# Mutating a minibinder against a Rathayibacter HTH luxR-type domain-containing protein

Target, the HTH luxR-type domain-containing protein: MPDNERFALTVVDGLSIERAALLALLSAALPQFPAADEASSDADTVALVDLDRVAPDEVTATLAELTSRYRGVVALSASNALESIRAVLRSDCAAFVWKGDDPGELVAAIVSVGSGRPWISETARRRFLSAGADRRPVLSPQESRVMRSYGAGAAVKTVALEMRIAEHTVRTYIKRIKTKYLEAGVTLESRVDFYRHLDGHDVARRNGGDRMRSALKEPVGHQGGDTAA

Starting binder: SEEEKAELAKDLFEELLYKFNQLMDQAADPESDPNENFAQAEYLLRETKKFKKKYDNPDFRVFYVLIQQFKRDYKEYVAKLKKKKQQ

The two are predicted to dock like this:
């Protein structure tokens, strides 16, 4: 089938002006893929849908209907909600594009789904990948201290001495940390896993020295115990 | 149980994500071996495809697409590096 890359374009449920503007832009950028007309079949048409115009509880059903009907579906959104990305990528013929992406991302999405390949725009990819980091559990102050020291390589005994608690209490904190991370979808099996999930606000934290040097700048003579920043 | 299976899927996904982040860091280094980086990408694709079929967790399907797009982008990056060295 030499014409598998020939298809029409349509915009589903858009306002008349917005639909016309989007189709005009696409006609200029993708002249080989014309706006659908009465002669066009849905199976040879890629449909663009604005997810922001779909009720949140109707998104999954709407995408399922559109992907069963059209050659491909490009879903546009003003936000990169993980649930929307997940819902869109349930189909091999759908793409997710953030409305703030470079127009080239929209073009790539259309070409990709028209060729039978799903697509995720750059900002949506970054959001999805960073969600793992954003899934870090909220640790208590004591759990945070254990996480930092143990993850940096300190033995359980050393952590216990630093915190002035029993070794079994440190092991209990380690177990609680593992449980909290597992509930957030992260398995901490090895010391390297703990290290990789340490707070990453400062790259120099891996080299402790810059952190320690910053702490030493604070005068020892502060009786109030405030940050000697 | 369905709950135990769902929790295992989350664990497996986070392991794949961890390895993919390592791959991205390695691949950003122009001195890294492209053949090793492609092999790691292929490994992650195979594991993700397996888990995508086995588990009802939509993150595997999204991740599969992500790795495919990374592999295409990396191929272009390697090609650009080769052109720079030839100049």
């Amino acid at each position: 089938m030499p014409d598998n890359e020939r298809f029409a374009l349509t915009v589903v449920d858009g306002l008349s002006i917005e639909r016309a503007a989007l189709l005009a832009l696409l006609s200029a950028a993708l002249p080989q893929f014309p706006a659908a007309d009465e002669a066009s079949s849905d199976a040879d048409t890629v449909a663009l849908v604005d997810l922001d115009r779909v009720a949140p509880d109707e998104v999954t059903a709407t995408l399922a209907e559109l992907t069963s009907r059209y050659r491909g579906v490009v879903a546009l959104s003003a936000s990169n909600a993980l649930e929307s990305i997940r819902a869109v990528l349930r189909s091999d013929c759908a793409a997710f594009v953030w409305k703030g992406d470079d127009p080239g991302e929209l073009v790539a999405a259309i070409v990709s789904v028209g060729s039978g390949r799903p697509w995720i725009s750059e900002t949506a990819r970054r959001r999805f990948l960073s969600a793992g980091a954003d899934r870090r559990p909220v640790l208590s102050p004591q759990e945070s201290r254990v996480m930092r020291s143990y993850g940096a390589g300190a033995a359980v005994k050393t952590v216990a001495l630093e915190m002035r608690i029993a070794e079994h209490t440190v092991r209990t904190y380690i177990k609680r940390i593992k449980t909290k991370y597992l509930e957030a979808g992260v398995t901490l099996e090895s010391r390297v896993d703990f290290y990789r999930h340490l707070d990453g606000h400062d790259v120099a934290r891996r080299n402790g020295g810059d952190r320690m040097r910053s702490a030493l700048k604070e005068p020892v003579g502060h009786q109030g115990g405030d940050t000697a920043a | 149980s369905e709950e135990e299976k769902a929790e295992l899927a989350k664990d497996l996904f986070e392991e794949l994500l961890y390895k993919f982040n390592q791959l991205m860091d390695q691949a950003a280094d122009p001195e890294s071996d492209p053949n090793e980086n492609f092999a790691q990408a292929e490994y992650l694709l195979r594991e993700t495809k397996k888990f995508k079929k086995k588990y009802d967790n939509p993150d595997f399907r999204v991740f599969y697409v992500l790795i495919q797009q990374f592999k295409r982008d990396y191929k272009e990056y390697v090609a650009k590096l080769k052109k720079k060295k030839q100049q």

All structures and outcomes described here were computed rather than measured.

## Design 1

Binder Leu66 was mutated to Tyr and Gln69 to Trp, both in helix 3. Leu66 had rested against target Arg125, Phe128 and Leu129, while Gln69 had touched Trp119 and Arg125 and hydrogen-bonded to the Ile120 backbone. The pair was expected to weaken binding greatly, so the parent sequence, the best so far, was kept. No reliable binding mode emerged, perhaps because the rings crowded the site.

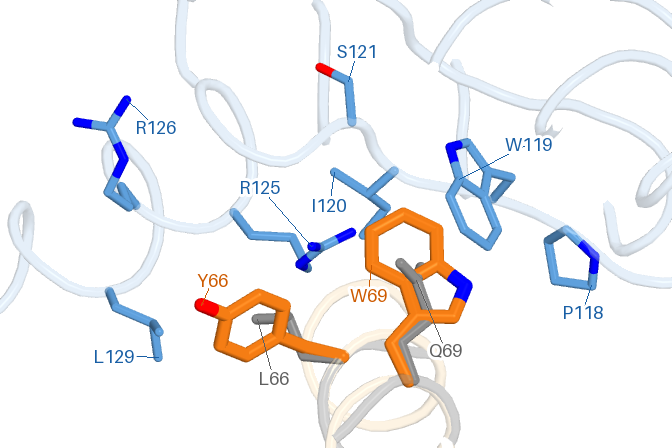
Leu66 to Tyr and Gln69 to Trp, with old side chains gray, new ones orange and target residues, including Trp119, Ile120 and Arg125, blue. Throughout, dashed lines are the polar contacts of just the one model drawn; only those that persist from model to model count as bonds in the text.

## Design 2

Binder Leu17, which touched target Leu129 from helix 1, was mutated to Val. The variant likely ranked below the parent sequence and was dropped. Val17 still reached Leu129, but the binder shifted, gaining contacts elsewhere while its Val65 left target Ile120. These mixed changes offered no clear explanation.

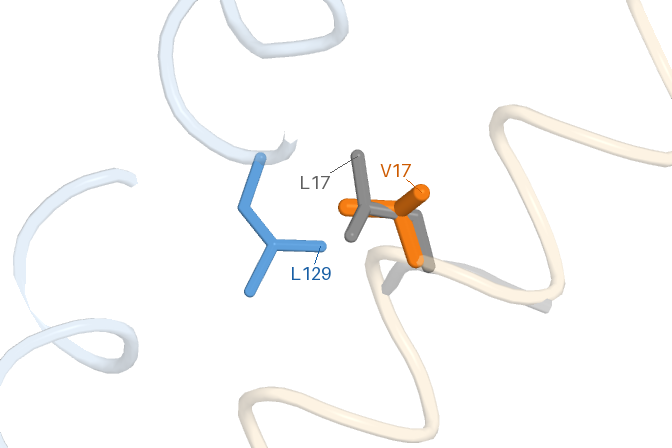
Leu17 to Val beside target Leu129.

## Design 3

Binder Phe13 was mutated to Trp and Arg61 to Ala. Phe13, in helix 1, had touched target Phe128; Arg61, in helix 3, had lain along Leu89 and Arg90, bonded to the Arg90 backbone and formed a salt bridge with Asp92. Predicted binding was reduced, and neither mutation was kept. Trp13 still met Phe128, whereas Ala61 only grazed Leu89 and Arg90. Losing arginine's polar bonds plausibly hurt, though neither mutation was tested alone.

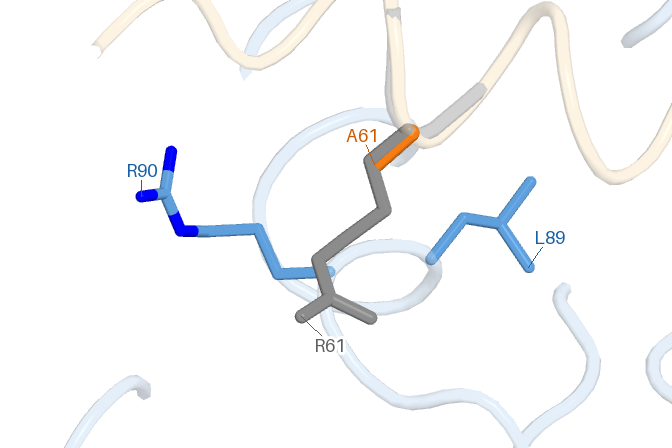
Arg61 to Ala beside target Leu89 and Arg90.

## Design 4

Binder Glu14 was mutated to Asn, Phe20 to Val and Val65 to Phe. Glu14 had paired with target Arg135, Phe20 had touched Leu129, and Val65 had nestled among Leu89, Pro118 and Ile120. Together, the mutations severely impaired modelled binding and were discarded. The binder could not be placed with confidence. Crowding at position 65 or lost helix 1 contacts could have been responsible.

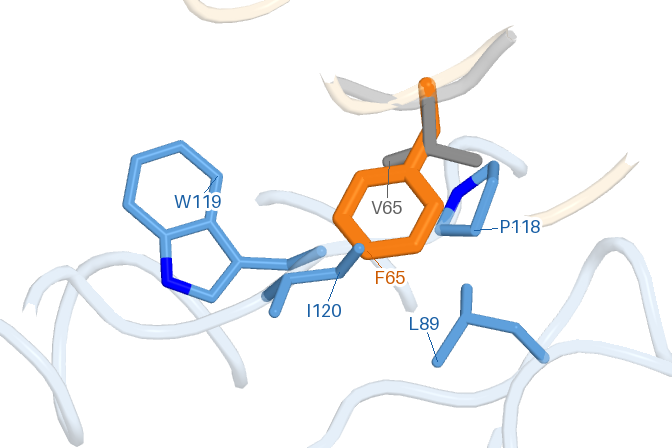
Val65 to Phe among target Leu89, Pro118, Trp119 and Ile120.

## Design 5

Binder Asp59, in helix 3, was mutated to Trp. It had formed a salt bridge with target Arg86 and touched Phe128. The complex was predicted to be far less stable, and Asp59 stayed. No dependable arrangement was found, possibly because a bulky, neutral ring could not replace the charge pair.

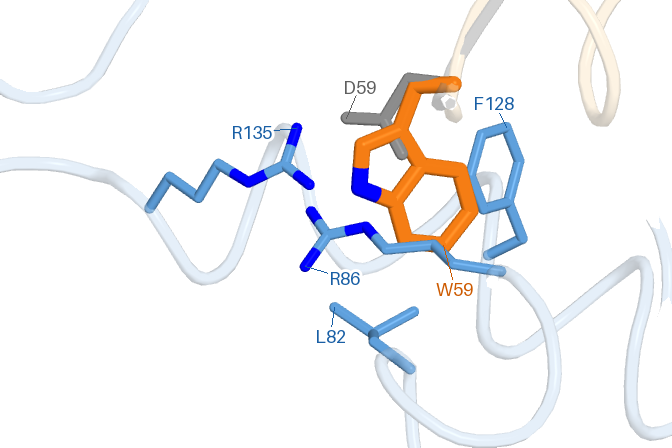
Asp59 to Trp near target Arg86, Phe128 and Arg135.

## Design 6

Binder Phe20, which leaned on target Leu129 from helix 1, was mutated to Ile. This was expected to weaken binding sharply and was not retained. Ile20 scarcely reached Leu129, and the binder moved, separating its Phe63 from target Phe128. The position seemed to need the ring's reach as well as its hydrophobicity.

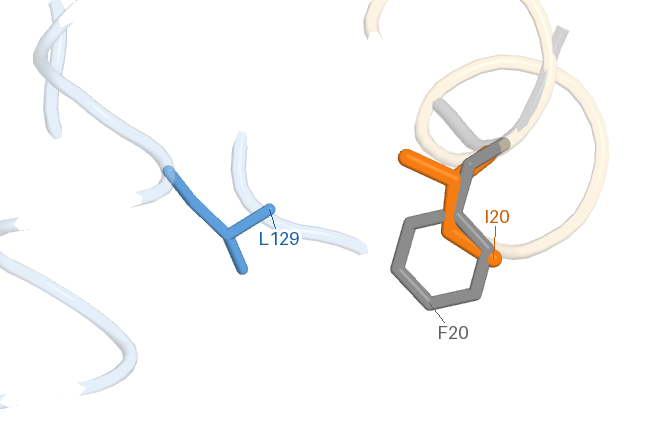
Phe20 to Ile beside target Leu129.

## Design 7

Binder Gln69 was mutated to Val. It had touched target Trp119 and Arg125 and bonded to the Ile120 backbone. The variant likely ranked far below the parent sequence, which was kept. No convincing complex emerged. Valine's short, nonpolar side chain presumably could not secure this target loop as the amide had.

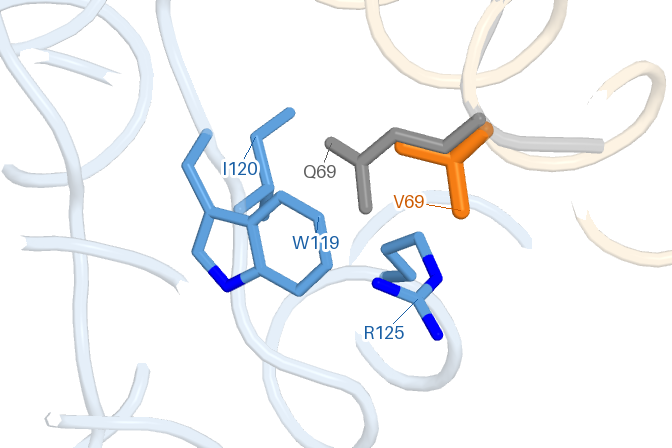
Gln69 to Val near target Trp119, Ile120 and Arg125.

## Design 8

In binder helix 1, Asp11 was mutated to Lys and Phe13 to His. Asp11 had lacked a consistent partner, while Phe13 had touched target Phe128. With both applied, computed binding was reduced, and the pair was set aside. In the shifted complex, Lys11 brushed target Gly185 and His13 still met Phe128. The more polar histidine may have suited that ring less well, but its effect was not isolated.

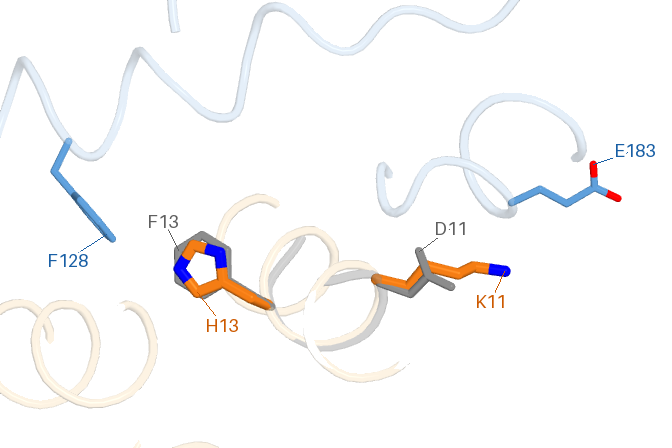
Asp11 to Lys and Phe13 to His with target Phe128 and Glu183.

## Design 9

Binder Asp59, the partner of target Arg86 and neighbour of Phe128, was mutated to Asn. This greatly impaired predicted binding, so Asp59 remained. The binder had no trustworthy placement. Because asparagine is nearly the same size as aspartate, the result suggested that the negative charge mattered.

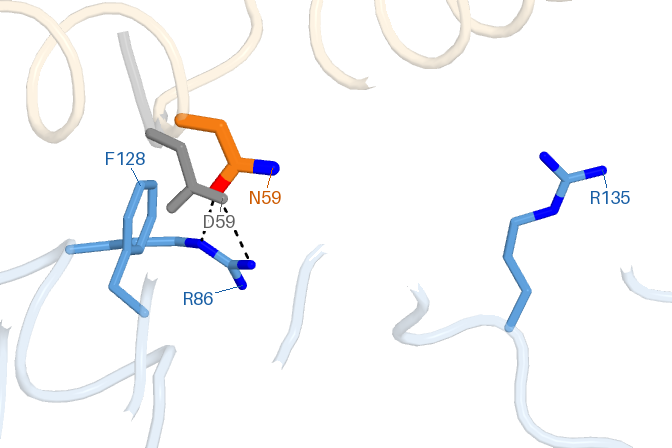
Asp59 to Asn near target Arg86, Phe128 and Arg135.

## Design 10

Binder Asp11 was mutated to Lys, Glu14 to Gln and, in helix 3, Glu76 to Lys. Only Glu14 had made steady contacts, pairing with target Arg135 and touching Gly185. The complex was predicted to be more stable, and this became the parent sequence.

Lys11 lay against target Glu183 and Gly185, Gln14 touched Arg135 without a salt bridge, and Lys76 had no regular partner. A shift also brought binder Leu17 against target Gly132. Lysine may have suited the acidic Glu183 better than aspartate had, although the gain belonged to the mutations as a group.

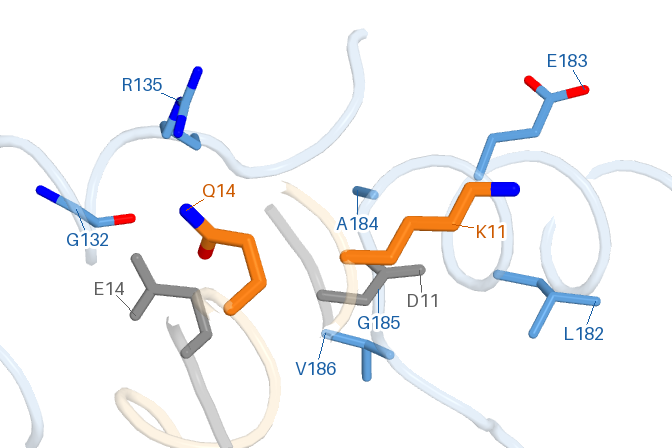
Asp11 to Lys and Glu14 to Gln near target Arg135, Glu183 and Gly185.

## Design 11

Binder Lys11 and Leu66 were both mutated to Trp. Lys11 had touched target Glu183 and Gly185, and Leu66 had sat among Ile120, Arg125, Phe128 and Leu129. The pair was expected to weaken binding markedly and was discarded. No reliable binding mode appeared; tryptophan may have been too large for position 66, though position 11 could have contributed.

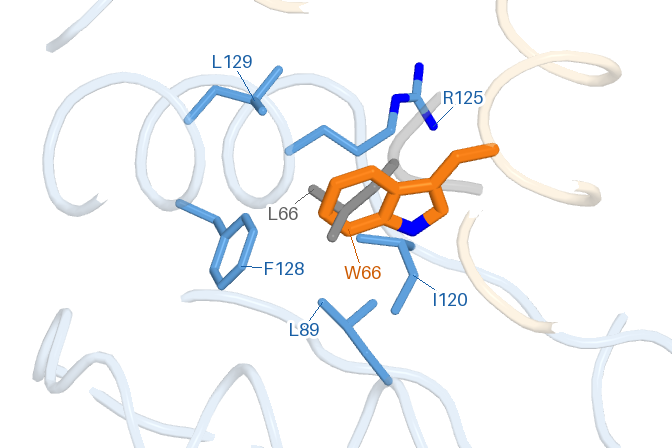
Leu66 to Trp among target Ile120, Arg125, Phe128 and Leu129.

## Design 12

Binder Leu66, in that same target pocket, was mutated to Phe on its own. The variant likely ranked far below the parent sequence and was dropped. Its position on the target was uncertain. Since phenylalanine is also hydrophobic, ring size or shape was the probable obstacle, consistent with the tyrosine and tryptophan designs.

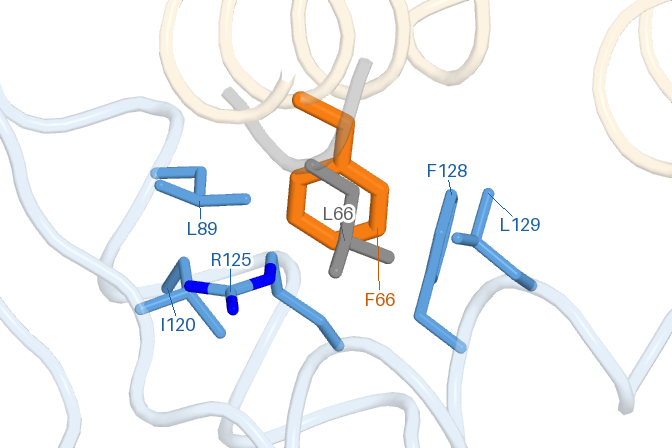
Leu66 to Phe among target Ile120, Arg125, Phe128 and Leu129.

## Design 13

Binder Leu66, surrounded by target Ile120, Arg125, Phe128 and Leu129, was mutated to Ile. Modelled binding was enhanced, and the mutation joined the parent sequence. Ile66 kept those neighbours, while binder Phe63 gained contact with target Leu129. Branching closer to the backbone may have refined the fit without adding volume.

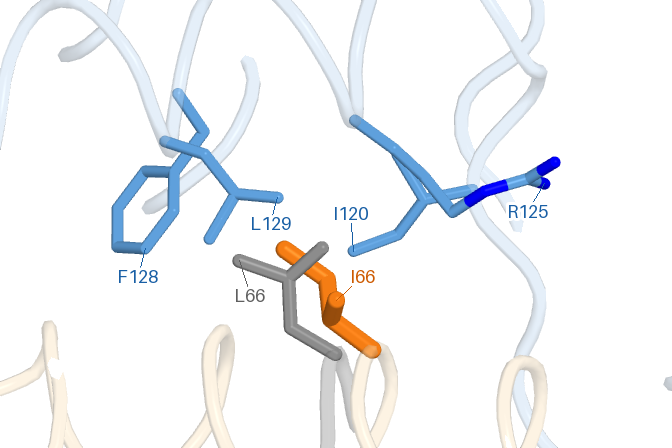
Leu66 to Ile among target Ile120, Arg125, Phe128 and Leu129.

## Design 14

Binder Leu17 and Ala41 were both mutated to Val. Leu17 had touched target Gly132, while Ala41, in helix 2, had made no lasting target contact. Introduced together, they improved predicted binding and were carried forward.

Val17 met target Gly132 and Ala133, and Val41 still had no steady partner. As the binder shifted, its Gln14 moved a backbone hydrogen bond from target Gly132 to Asp134, its Met24 reached target Asn207, and its Asp25 bonded to the target's Gly208 backbone. Leu17 to Val had fared worse in design 2, so its effect probably depended on the intervening mutations or on Val41.

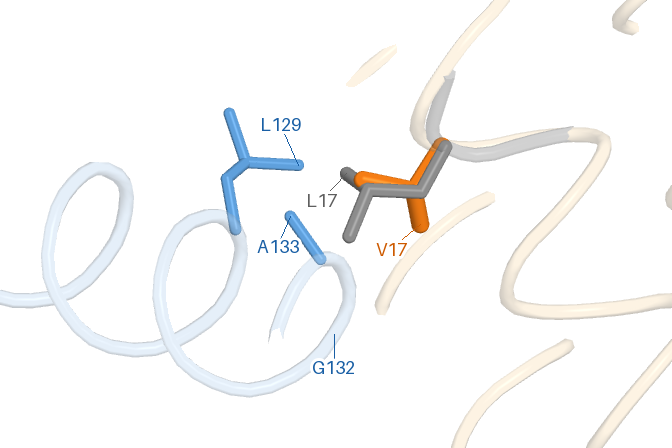
Leu17 to Val near target Leu129, Gly132 and Ala133.

## Design 15

Binder Asp25 was mutated to Glu, Ala28 to Lys and Arg61 to Gln. Asp25 had bonded to target Gly208 and Arg211, Ala28 had touched Gly208, and Arg61 had held Arg90 and Asp92. The complex was predicted to be about as stable as before, and the parent sequence stood. Glu25 moved to target Val138, Lys28 lost contact, and Gln61 hydrogen-bonded to Asp92 and the Leu89 backbone. Those new bonds may have offset the losses.

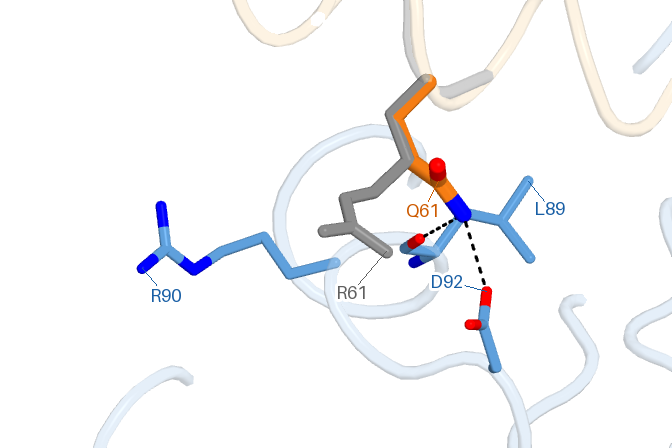
Arg61 to Gln beside target Leu89, Arg90 and Asp92.

## Design 16

In binder helix 3, Arg72 was mutated to Leu, Tyr77 to Trp and Lys80 to Ile. Arg72 had sat near the like-charged target Arg117, Tyr77 had touched Met212 and Ala215, and Lys80 had bonded to the backbone of Ala215, Leu216 and Glu218. The set was expected to leave binding roughly unchanged and was not adopted. Leu72 had no steady partner, Trp77 kept tyrosine's contacts, and Ile80 merely skimmed Leu216. Relief of charge repulsion may have balanced the lost hydrogen bonds.

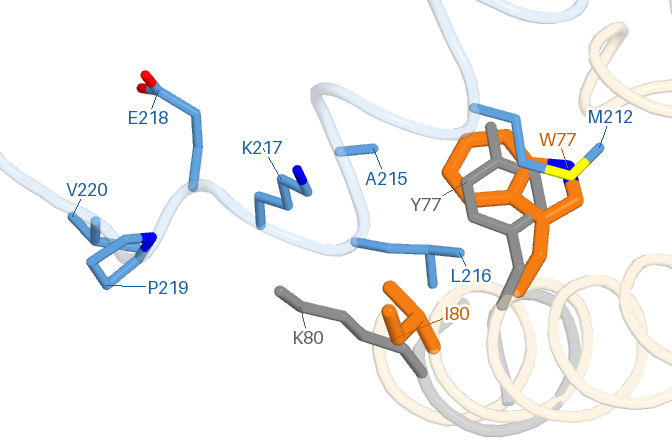
Tyr77 to Trp and Lys80 to Ile near target Met212, Ala215 and Leu216.

## What this target wants from a binder

Design 14 was the best overall, with far better predicted binding than the start. It carried Asp11 to Lys, Glu14 to Gln, Leu17 to Val, Ala41 to Val, Leu66 to Ile and Glu76 to Lys.

Final binder: SEEEKAELAKKLFQELVYKFNQLMDQAADPESDPNENFAQVEYLLRETKKFKKKYDNPDFRVFYVIIQQFKRDYKKYVAKLKKKKQQ

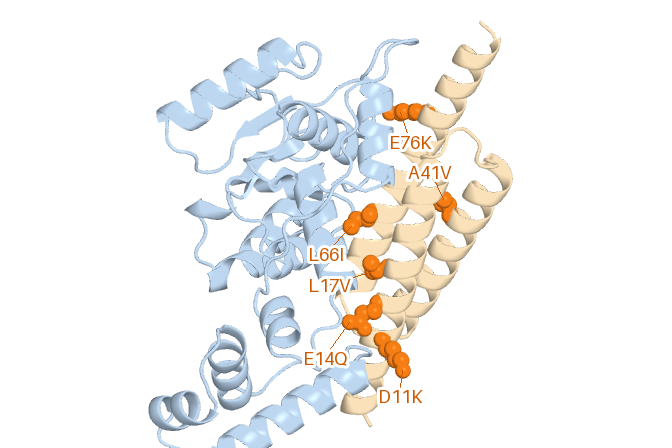
The final complex, with the target pale blue, the binder pale orange and side chains that differ from the start as orange spheres.

The predictions favored a hydrophobic centre on binder helix 3, with Val62, Val65 and Ile66 covering target Leu89, Ile120, Phe128 and Leu129. Around it, they favored a negative charge at binder position 59 for target Arg86, glutamine at 69 for the Ile120 backbone, and probably a hydrogen-bond donor at 61 for Asp92. On helix 1, they favored Phe20 against target Leu129 and, less certainly, Phe13 against Phe128; Lys11, Gln14 and Val17 were favored only in combination with other mutations. They argued against aromatic rings at binder position 66, a neutral residue at 59, and shorter, branched side chains at 20 or 69.